The target is a YlxR family protein from an Anaerolineae bacterium, or possibly one domain of it. The site, approached here by a 114-residue nanobody, is formed by two helical stretches and the loops beside them.

Target sequence: MAKKKHIPQRTCIGCRTVKSKRDMIRIVRTPAQTLIIDSTGKANGRGVYVCTETQCLEKGLKKERLAQALKITPSDEVVAQLFRSVHDELSKA

Starting nanobody: QVQLVESGGGLVQAGGSLRLSCAASGSTSRILFMGWYRQAPGKQRELVAAILGSELVDYADSVKGRFTLSRDNAKNTVYLQMNSLKPEDTAVYYCNVISRRSYWGQGTQVTVSS

The two are predicted to dock like this:
Amino acid sequence: MAKKKHIPQRTCIGCRTVKSKRDMIRIVRTPAQTLIIDSTGKANGRGVYVCTETQCLEKGLKKERLAQALKITPSDEVVAQLFRSVHDELSKA
Amino acid sequence: QVQLVESGGGLVQAGGSLRLSCAASGSTSRILFMGWYRQAPGKQRELVAAILGSELVDYADSVKGRFTLSRDNAKNTVYLQMNSLKPEDTAVYYCNVISRRSYWGQGTQVTVSS
């Protein structure tokens, strides 16, 4: 019995290229219209992915890019909180 | 490994200014975030400001309009310009760098007298 190992791939909203999901963070718009980091993959809502690379994060975390990708116009406070959440997530080395 | 060298702290009168700097060396090619936290006696360490890449900066509400964070990516150095200082800004300020893991400076004391 042969199993083909599947490595999920997703499009990064920063660089707009397809890459391995394991090298990305998932940002989710919740039903309450907030933006969270989904480290479990189980959060309900519209999700997008961004590579953990400087150039990808710089582009992907901009208000306009998030608005397009998540179909929402986030407030400045929501974007600032997302920035802090990404910072906290990546500090868990 | 990443090594951090902080400088610029000290004693200043309220209303004055200080500029902190933090130079990162070593394995710096994948630095994502650079920034500053601070901790006053008996309080939790709090984020002051962080920069991602060259242009995405976030500030704590208590310092917006008074502090400016900037980054020289060629030198892997971050600067915190602190203007209109208040006694409540008194704290140990820690440089923080996130790459493959989080790195912290040893801290530099900022004391603002009335």
């Amino acid at each position: 019995m042969a199993k083909k190992k599947h490595i999920p791939q997703r499009t990064c909203i920063g660089c707009r290229t397809v890459k391995s999901k394991r090298d990305m963070i998932r940002i989710v718009r919740t039903p309450a219209q907030t933006l969270i980091i989904d480290s479990t993959g189980k959060a309900n809502g519209r999700g997008v992915y961004v590579c953990t690379e400087t150039q990808c994060l710089e582009k992907g975390l901009k208000k306009e890019r998030l608005a397009q990708a998540l179909k929402i116009t986030p407030s400045d406070e929501v974007v600032a909180q997302l920035f802090r959440s990404v910072h906290d997530e990546l500090s868990k080395a | 490994q990443v090594q951090l060298v902080e400088s610029g702290g000290g004693l200043v009168q309220a209303g004055g200014s200080l500029r902190l700097s933090c130079a990162a060396s070593g394995s710096t090619s994948r630095i994502l975030f650079m920034g500053w936290y601070r901790q006053a006696p008996g309080k939790q360490r709090e984020l002051v400001a962080a920069i991602l890449g060259s242009e995405l900066v976030d500030y704590a509400d208590s310092v917006k309009g008074r502090f400016t964070l900037s980054r020289d990516n060629a030198k892997n150095t971050v600067y915190l310009q602190m203007n209109s200082l208040k006694p409540e800004d008194t704290a140990v300020y820690y440089c923080n760098v996130i790459s493959r893991r989080s790195y912290w400076g040893q801290g530099t004391q900022v004391t603002v007298s009335s």

Residues are numbered sequentially along each chain, not by an antibody scheme, and all mutations are in the nanobody. Every structure, and every verdict on whether binding rises, falls or holds steady, is computed rather than measured. The starting nanobody is the current lead until a design improves on it.

The first design combines L52Q, E55D and S102A. In CDR2, Leu52 rests against target Leu57 and Phe83, while Glu55 forms a salt bridge with target Lys62 but lies near the like charge of target Glu58. In CDR3, Ser102 touches target Ser91. With these mutations in place, predicted binding is far weaker than for the current lead. No reliable binding arrangement emerges. A polar amide between hydrophobic groups is a plausible cause, though the three effects cannot be separated.

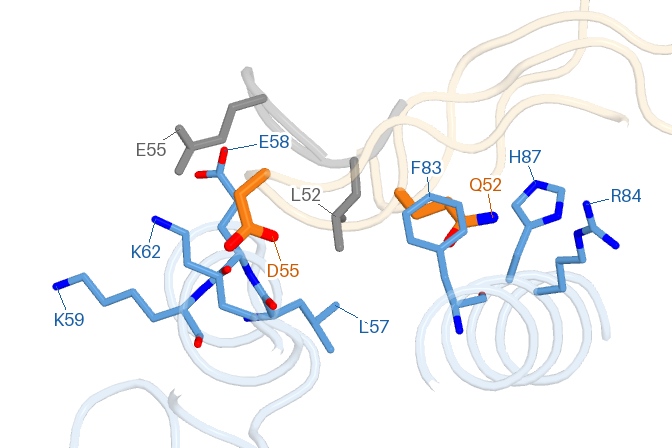
L52Q and E55D, overlaid on the earlier pose near target Leu57, Glu58, Lys62 and Phe83, with old side chains gray, new ones orange and target residues blue. Here and below, any dashes link polar atoms that lie close in one sampled model; the discussion ignores those that don't recur across predictions.

Next come S29F, L32F and F33L, all in CDR1. Ser29 has no steady contact, Leu32 touches target Glu53, Thr54 and Leu57, and Phe33 lies against target Phe83, Val86 and His87. Judged against the current lead, this variant's predicted hold is far looser. Its position on the target is uncertain. Moving aromatic bulk along the loop may spoil the fit.

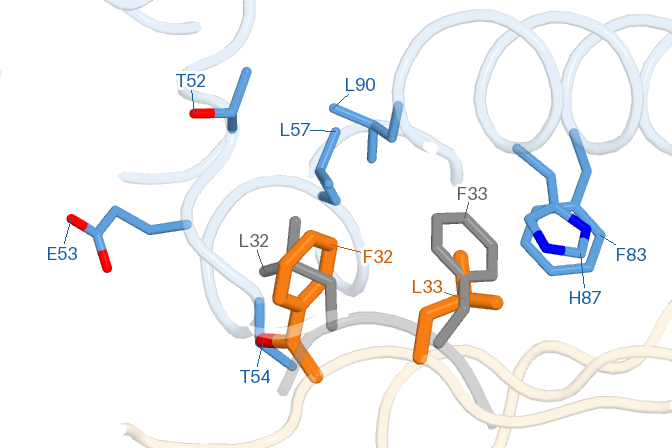
L32F and F33L beside target Thr54, Leu57, Phe83 and His87.

The third design carries S54N, L56M and N96L. Ser54 hydrogen-bonds to target Glu58, Leu56 meets target Glu58 and Phe83, and Asn96 in CDR3 hydrogen-bonds to target His87. Neither the current lead nor the variant is predicted to be the better binder. Those hydrogen bonds disappear, as does the salt bridge from Glu55, but Met56 also reaches target Leu61 and Phe33 reaches target Leu90. Added nonpolar contact may offset the polar losses. The lead is unchanged.

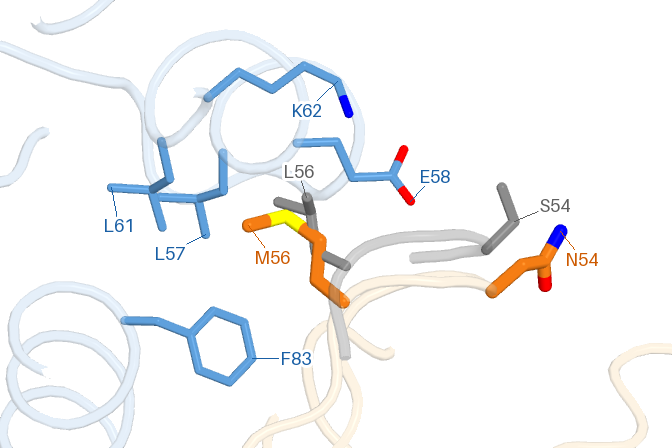
L56M and S54N near target Glu58, Leu61 and Phe83.

G53P and R100L alter peripheral residues: Gly53 in CDR2 grazes target Thr54 and Glu58, and Arg100 in CDR3 grazes target Ala93. The pair is expected to leave the nanobody far less able to bind. The complex cannot be modelled with confidence. Lost contacts hardly explain this, but proline may forbid a loop shape that glycine allows.

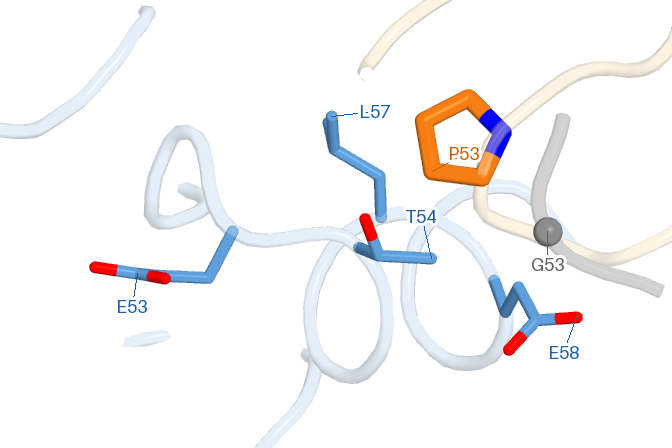
G53P, overlaid on the earlier pose near target Thr54 and Glu58.

The fifth design joins T28D, F33Y and S54G. Thr28 in CDR1 has no steady partner, Phe33 meets target Phe83, Val86 and His87, and Ser54 bonds to target Glu58. With all three in place, computed binding is much weaker than for the current lead. No dependable pose is found. Since Ser54 was replaced in the third design without net cost, a tyrosine hydroxyl in nonpolar surroundings is one suspect, although glycine could also loosen CDR2.

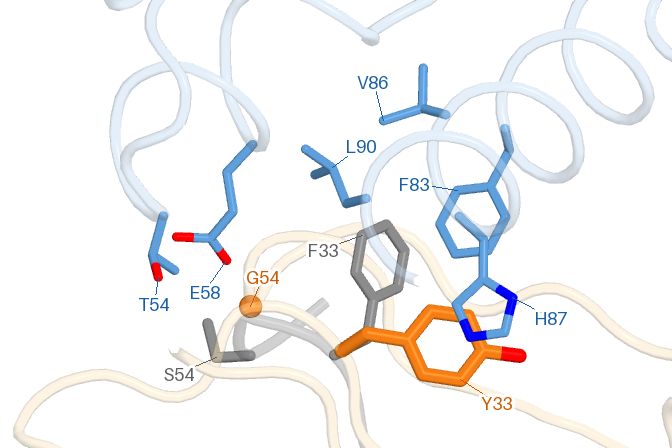
F33Y and S54G, overlaid on the earlier pose near target Glu58, Phe83, Val86 and His87.

L32D, F33L and D58N change the two CDR1 residues lying against the helices, along with Asp58 in CDR2, which touches target Phe83 and forms a salt bridge with target Arg84. The variant's modelled hold is looser than the current lead's. Asp32 hydrogen-bonds to target Thr54 but leaves target Leu57, Leu33 retains only target His87, and Asn58 meets target Ala80 and Phe83 without the salt bridge. Thinner hydrophobic packing and lost charge pairing probably outweigh the new contacts.

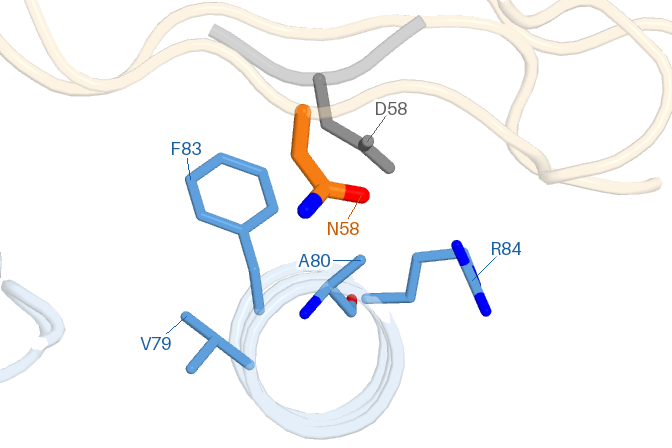
D58N near target Ala80, Phe83 and Arg84.

The seventh design makes L32K, E55T and S102N. Leu32 touches target Glu53, Thr54 and Leu57, Glu55 sits near target Glu58 and Lys62, and Ser102 touches target Ser91. Of the two, the variant is predicted to bind better, and it becomes the current lead. Lys32 now lies against target Thr52, Thr55 hydrogen-bonds to target Glu58, and Asn102 hydrogen-bonds to the backbone of target Ser91. Trading repulsion for hydrogen bonding plausibly helps, but no single mutation can be credited.

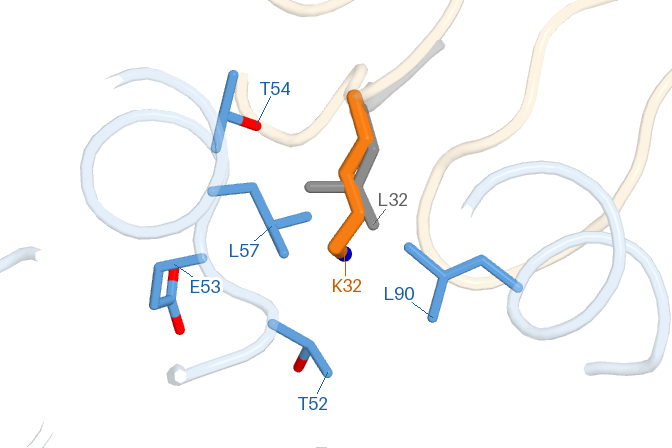
L32K near target Thr52, Glu53, Thr54 and Leu57.

V57I enlarges a CDR2 residue that only brushes target Phe83. The mutation is expected to leave the nanobody about as able to bind as before. Ile57 has no steady contact, so the added carbon apparently has little to act on. Valine stays.

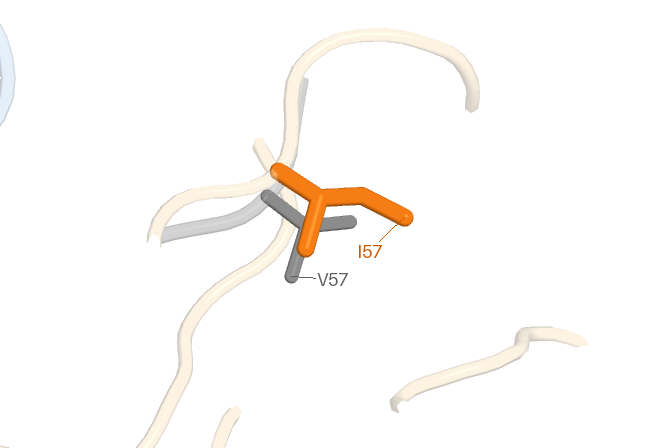
V57I, with no target residue close enough to be drawn.

F33H, N96V and N102D follow. Phe33 lies against target Phe83, Val86 and His87, Asn96 now only grazes target His87, and Asn102 bonds to the backbone of target Ser91. With these in place, predicted binding is far weaker than for the current lead. The nanobody has no well-defined placement. Histidine is more polar than phenylalanine, and aspartate lacks asparagine's side-chain hydrogen-bond donor, so either could contribute.

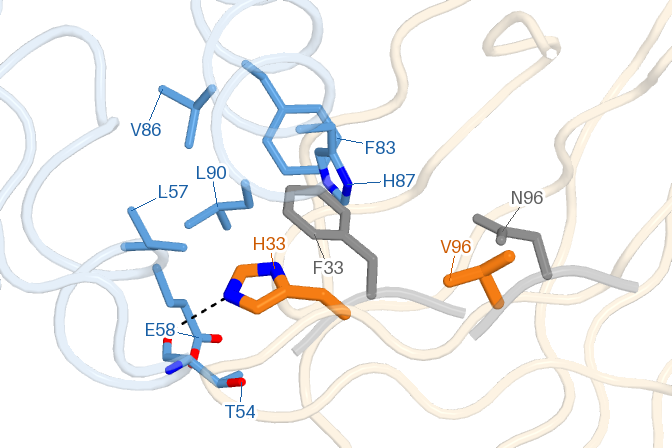
F33H and N96V near target Phe83, Val86, His87 and Leu90.

The tenth design is N102Y alone, replacing the amide that bonds to the backbone of target Ser91. Judged against the current lead, its predicted hold is far looser. Tyr102 still touches that serine, but the hydrogen bond is gone. The position seems to suit a compact donor better than a bulky ring.

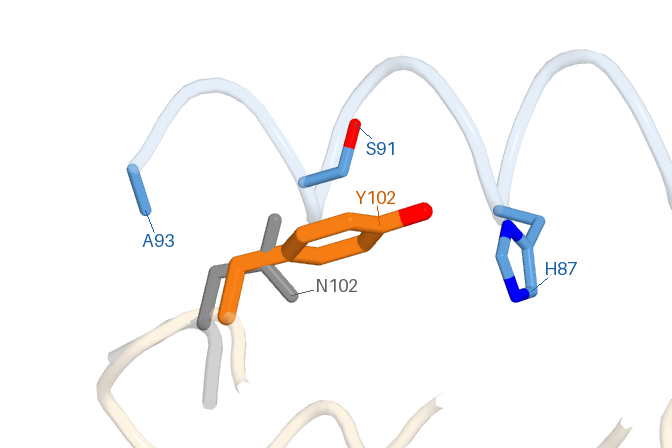
N102Y near target His87, Ser91 and Ala93.

S54K and T55R replace two CDR2 residues that both hydrogen-bond to target Glu58. The better predicted binder is the variant, which becomes the current lead. Lys54 only skims that glutamate, Arg55 lies against target Phe83, and nanobody Leu47 and Ala50 gain contact with target His87, while Phe33 and Ala50 leave target Phe83. The contacts do not readily explain the gain. Positive charge near an acidic surface may help, although neither new residue forms a salt bridge.

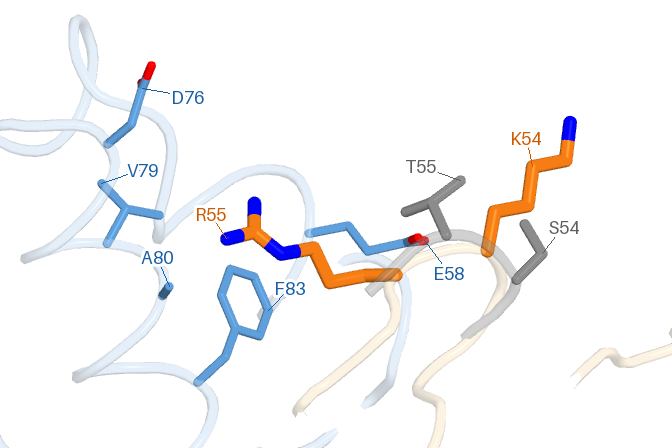
T55R and S54K near target Glu58 and Phe83, with the earlier nanobody overlaid on the new pose.

The twelfth design combines F33Y, L52M and D58Y. In the current lead, Phe33 meets target Val86, His87 and Leu90, Leu52 meets target Thr54, Leu57 and Phe83, and Asp58 pairs with target Arg84. The combination is expected to leave the nanobody much less able to bind. No trustworthy pose results. F33Y again accompanies a steep drop, but again not on its own.

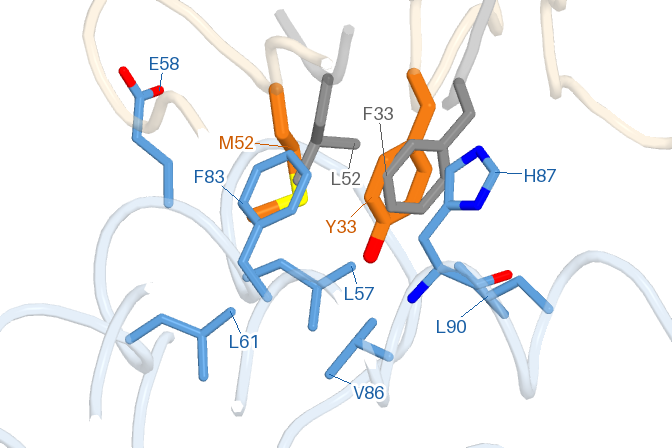
F33Y and L52M near target Leu57, Phe83, Val86 and His87.

D58W, by itself, replaces the aspartate that forms a salt bridge with target Arg84. With it in place, predicted binding is stronger, and the variant becomes the current lead. Trp58 spreads across target Ala80, Phe83 and Arg84 and hydrogen-bonds to the backbone of that alanine. Nanobody Phe33 regains target Phe83, and Lys32 bonds to the backbone of target Thr52. A broad ring with its own donor appears to be worth more here than an ion pair, which must compete with water.

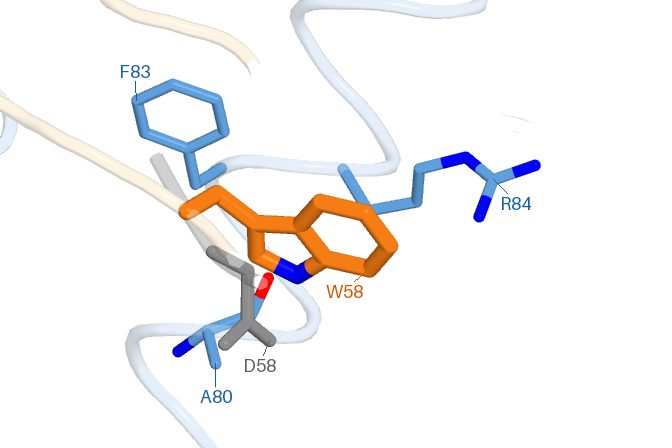
D58W near target Ala80, Phe83 and Arg84, with the earlier nanobody overlaid on the new pose.

R100A shortens the CDR3 arginine that skims target Ala93. Judged against the current lead, the variant's computed hold is neither firmer nor looser. Ala100 skims the same residue, suggesting that the long charged side chain adds little. The mutation is not carried forward.

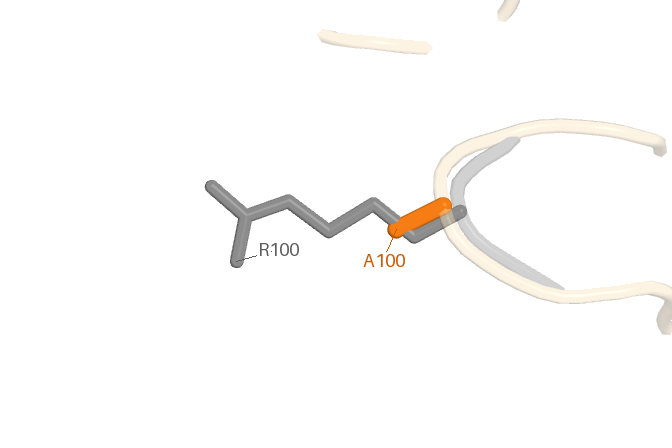
R100A, with no target residue near enough to appear.

L52I swaps in an isomer of the leucine that now nestles among target Leu57, Glu58, Leu61 and Phe83. Of the two, the current lead is predicted to be by far the better binder. Ile52 keeps the other neighbors but loses target Leu61, and framework Leu47 loses target Arg84. Because size and hydrophobicity are preserved, shape is the likely reason: isoleucine branches closer to the backbone.

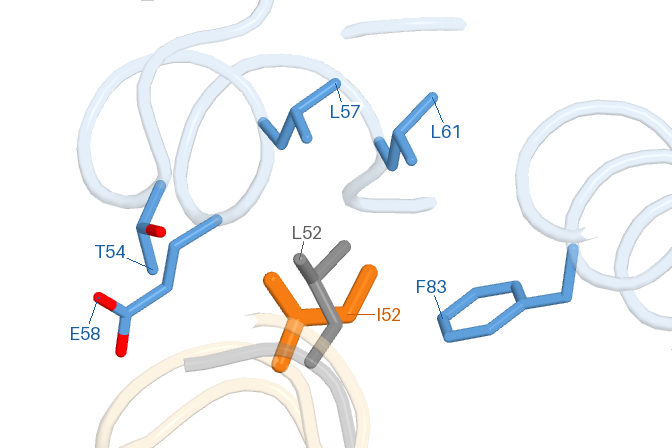
L52I among target Leu57, Glu58, Leu61 and Phe83.

L52F and I98V alter that same leucine and CDR3 Ile98, which lies along target His87, Leu90 and Ser91. Together they are expected to leave the nanobody far less able to bind. Phe52 touches target Thr54 but misses target Leu61, and Val98 keeps only target Ser91. An ill-fitting ring and a shortened CDR3 contact may both contribute.

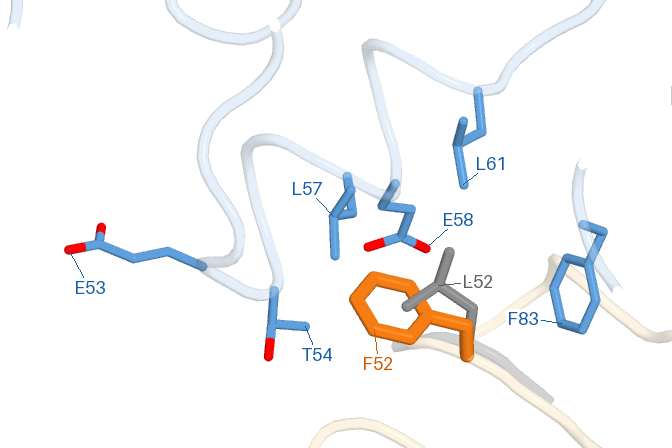
L52F among target Thr54, Leu57, Leu61 and Phe83.

L52N and L56W change two CDR2 leucines that both touch target Glu58, Leu61 and Phe83, with Leu52 also reaching target Leu57. With the pair in place, modelled binding is much weaker than for the current lead. Asn52 retains only target Phe83, while Trp56 trades target Glu58 for Val79. The larger residue at 56 apparently cannot make up for a small polar one at 52.

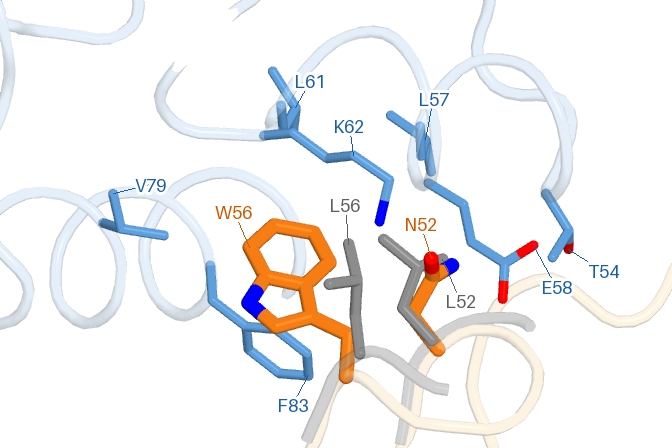
L52N and L56W near target Leu57, Leu61, Val79 and Phe83.

L52H alone puts an imidazole where leucine meets target Leu57, Glu58, Leu61 and Phe83. Its predicted hold is far looser than the current lead's. No convincing complex is obtained. A flat, polar ring probably matches neither the shape nor the chemistry of this largely hydrophobic spot.

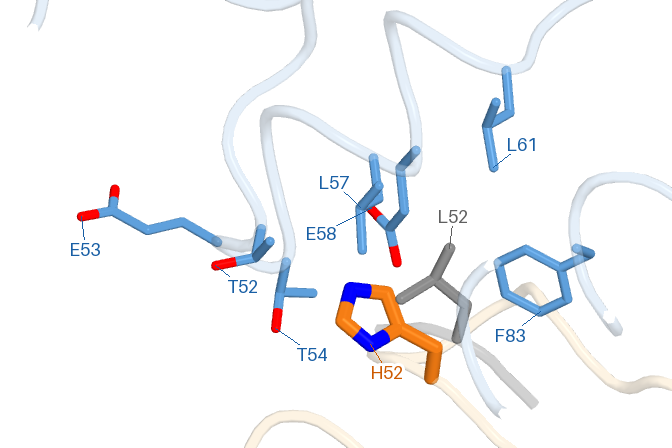
L52H near target Leu57, Glu58, Leu61 and Phe83.

L52G and I98V remove that leucine side chain and trim the isoleucine lying along target His87, Leu90 and Ser91. The current lead is predicted to be much the better binder. Gly52 and Val98 make only glancing contacts, and the hydrogen bonds from nanobody Ile31 and Lys32 disappear. Unfilled space probably loosens the interface well beyond the mutated positions.

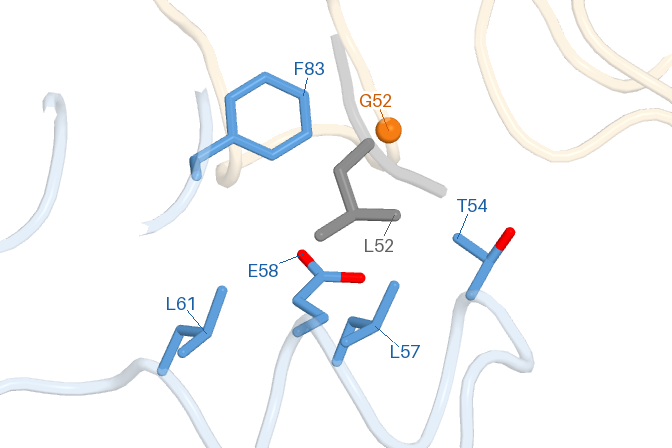
L52G near target Thr54, Leu57, Leu61 and Phe83.

The best design overall is the thirteenth. It differs from the start by L32K, S54K, E55R, D58W and S102N, is predicted to bind far better, and has a confidently modelled interface.

Final sequence: QVQLVESGGGLVQAGGSLRLSCAASGSTSRIKFMGWYRQAPGKQRELVAAILGKRLVWYADSVKGRFTLSRDNAKNTVYLQMNSLKPEDTAVYYCNVISRRNYWGQGTQVTVSS

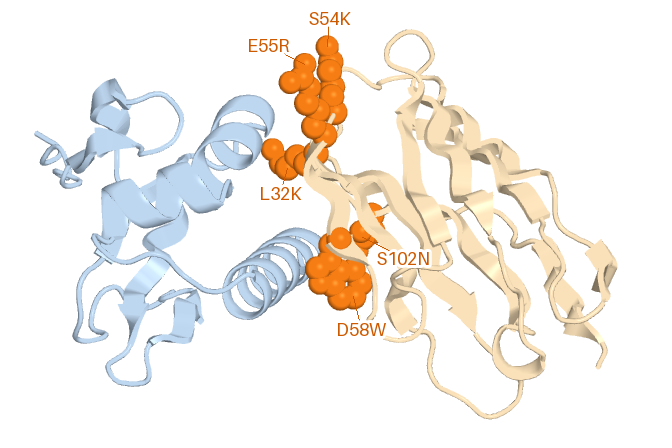
The whole final complex, with the target pale blue, the nanobody pale orange and side chains that differ from the start as orange spheres.

For this target, the predictions favor a closely fitted hydrophobic center around target Phe83. Nanobody position 52 calls for leucine, reaching target Leu57 and Leu61 as well. Every replacement fares far worse, including isoleucine and histidine tested singly. Tryptophan at 58, covering target Ala80, Phe83 and Arg84, is preferred to the salt-bridging aspartate. Phe33 and Ile98 cover the helix around target His87 and are best retained, although their replacements were only tested alongside other mutations. Leu56 completes the center, and methionine appears tolerable there.

Around this center, the predictions favor polar residues. Asn102 bonds to the backbone of target Ser91, and Lys32 to that of target Thr52. Lys54 and Arg55, favored as a pair, bond to target Glu58 through their own backbones in the final model. The conservative change at 57 and the truncation at 100 make little difference. The changes to avoid are any departure from leucine at 52 and tyrosine at 102, and, less certainly, a smaller or more polar residue at 33, proline at 53, an acid at 55 and valine at 98.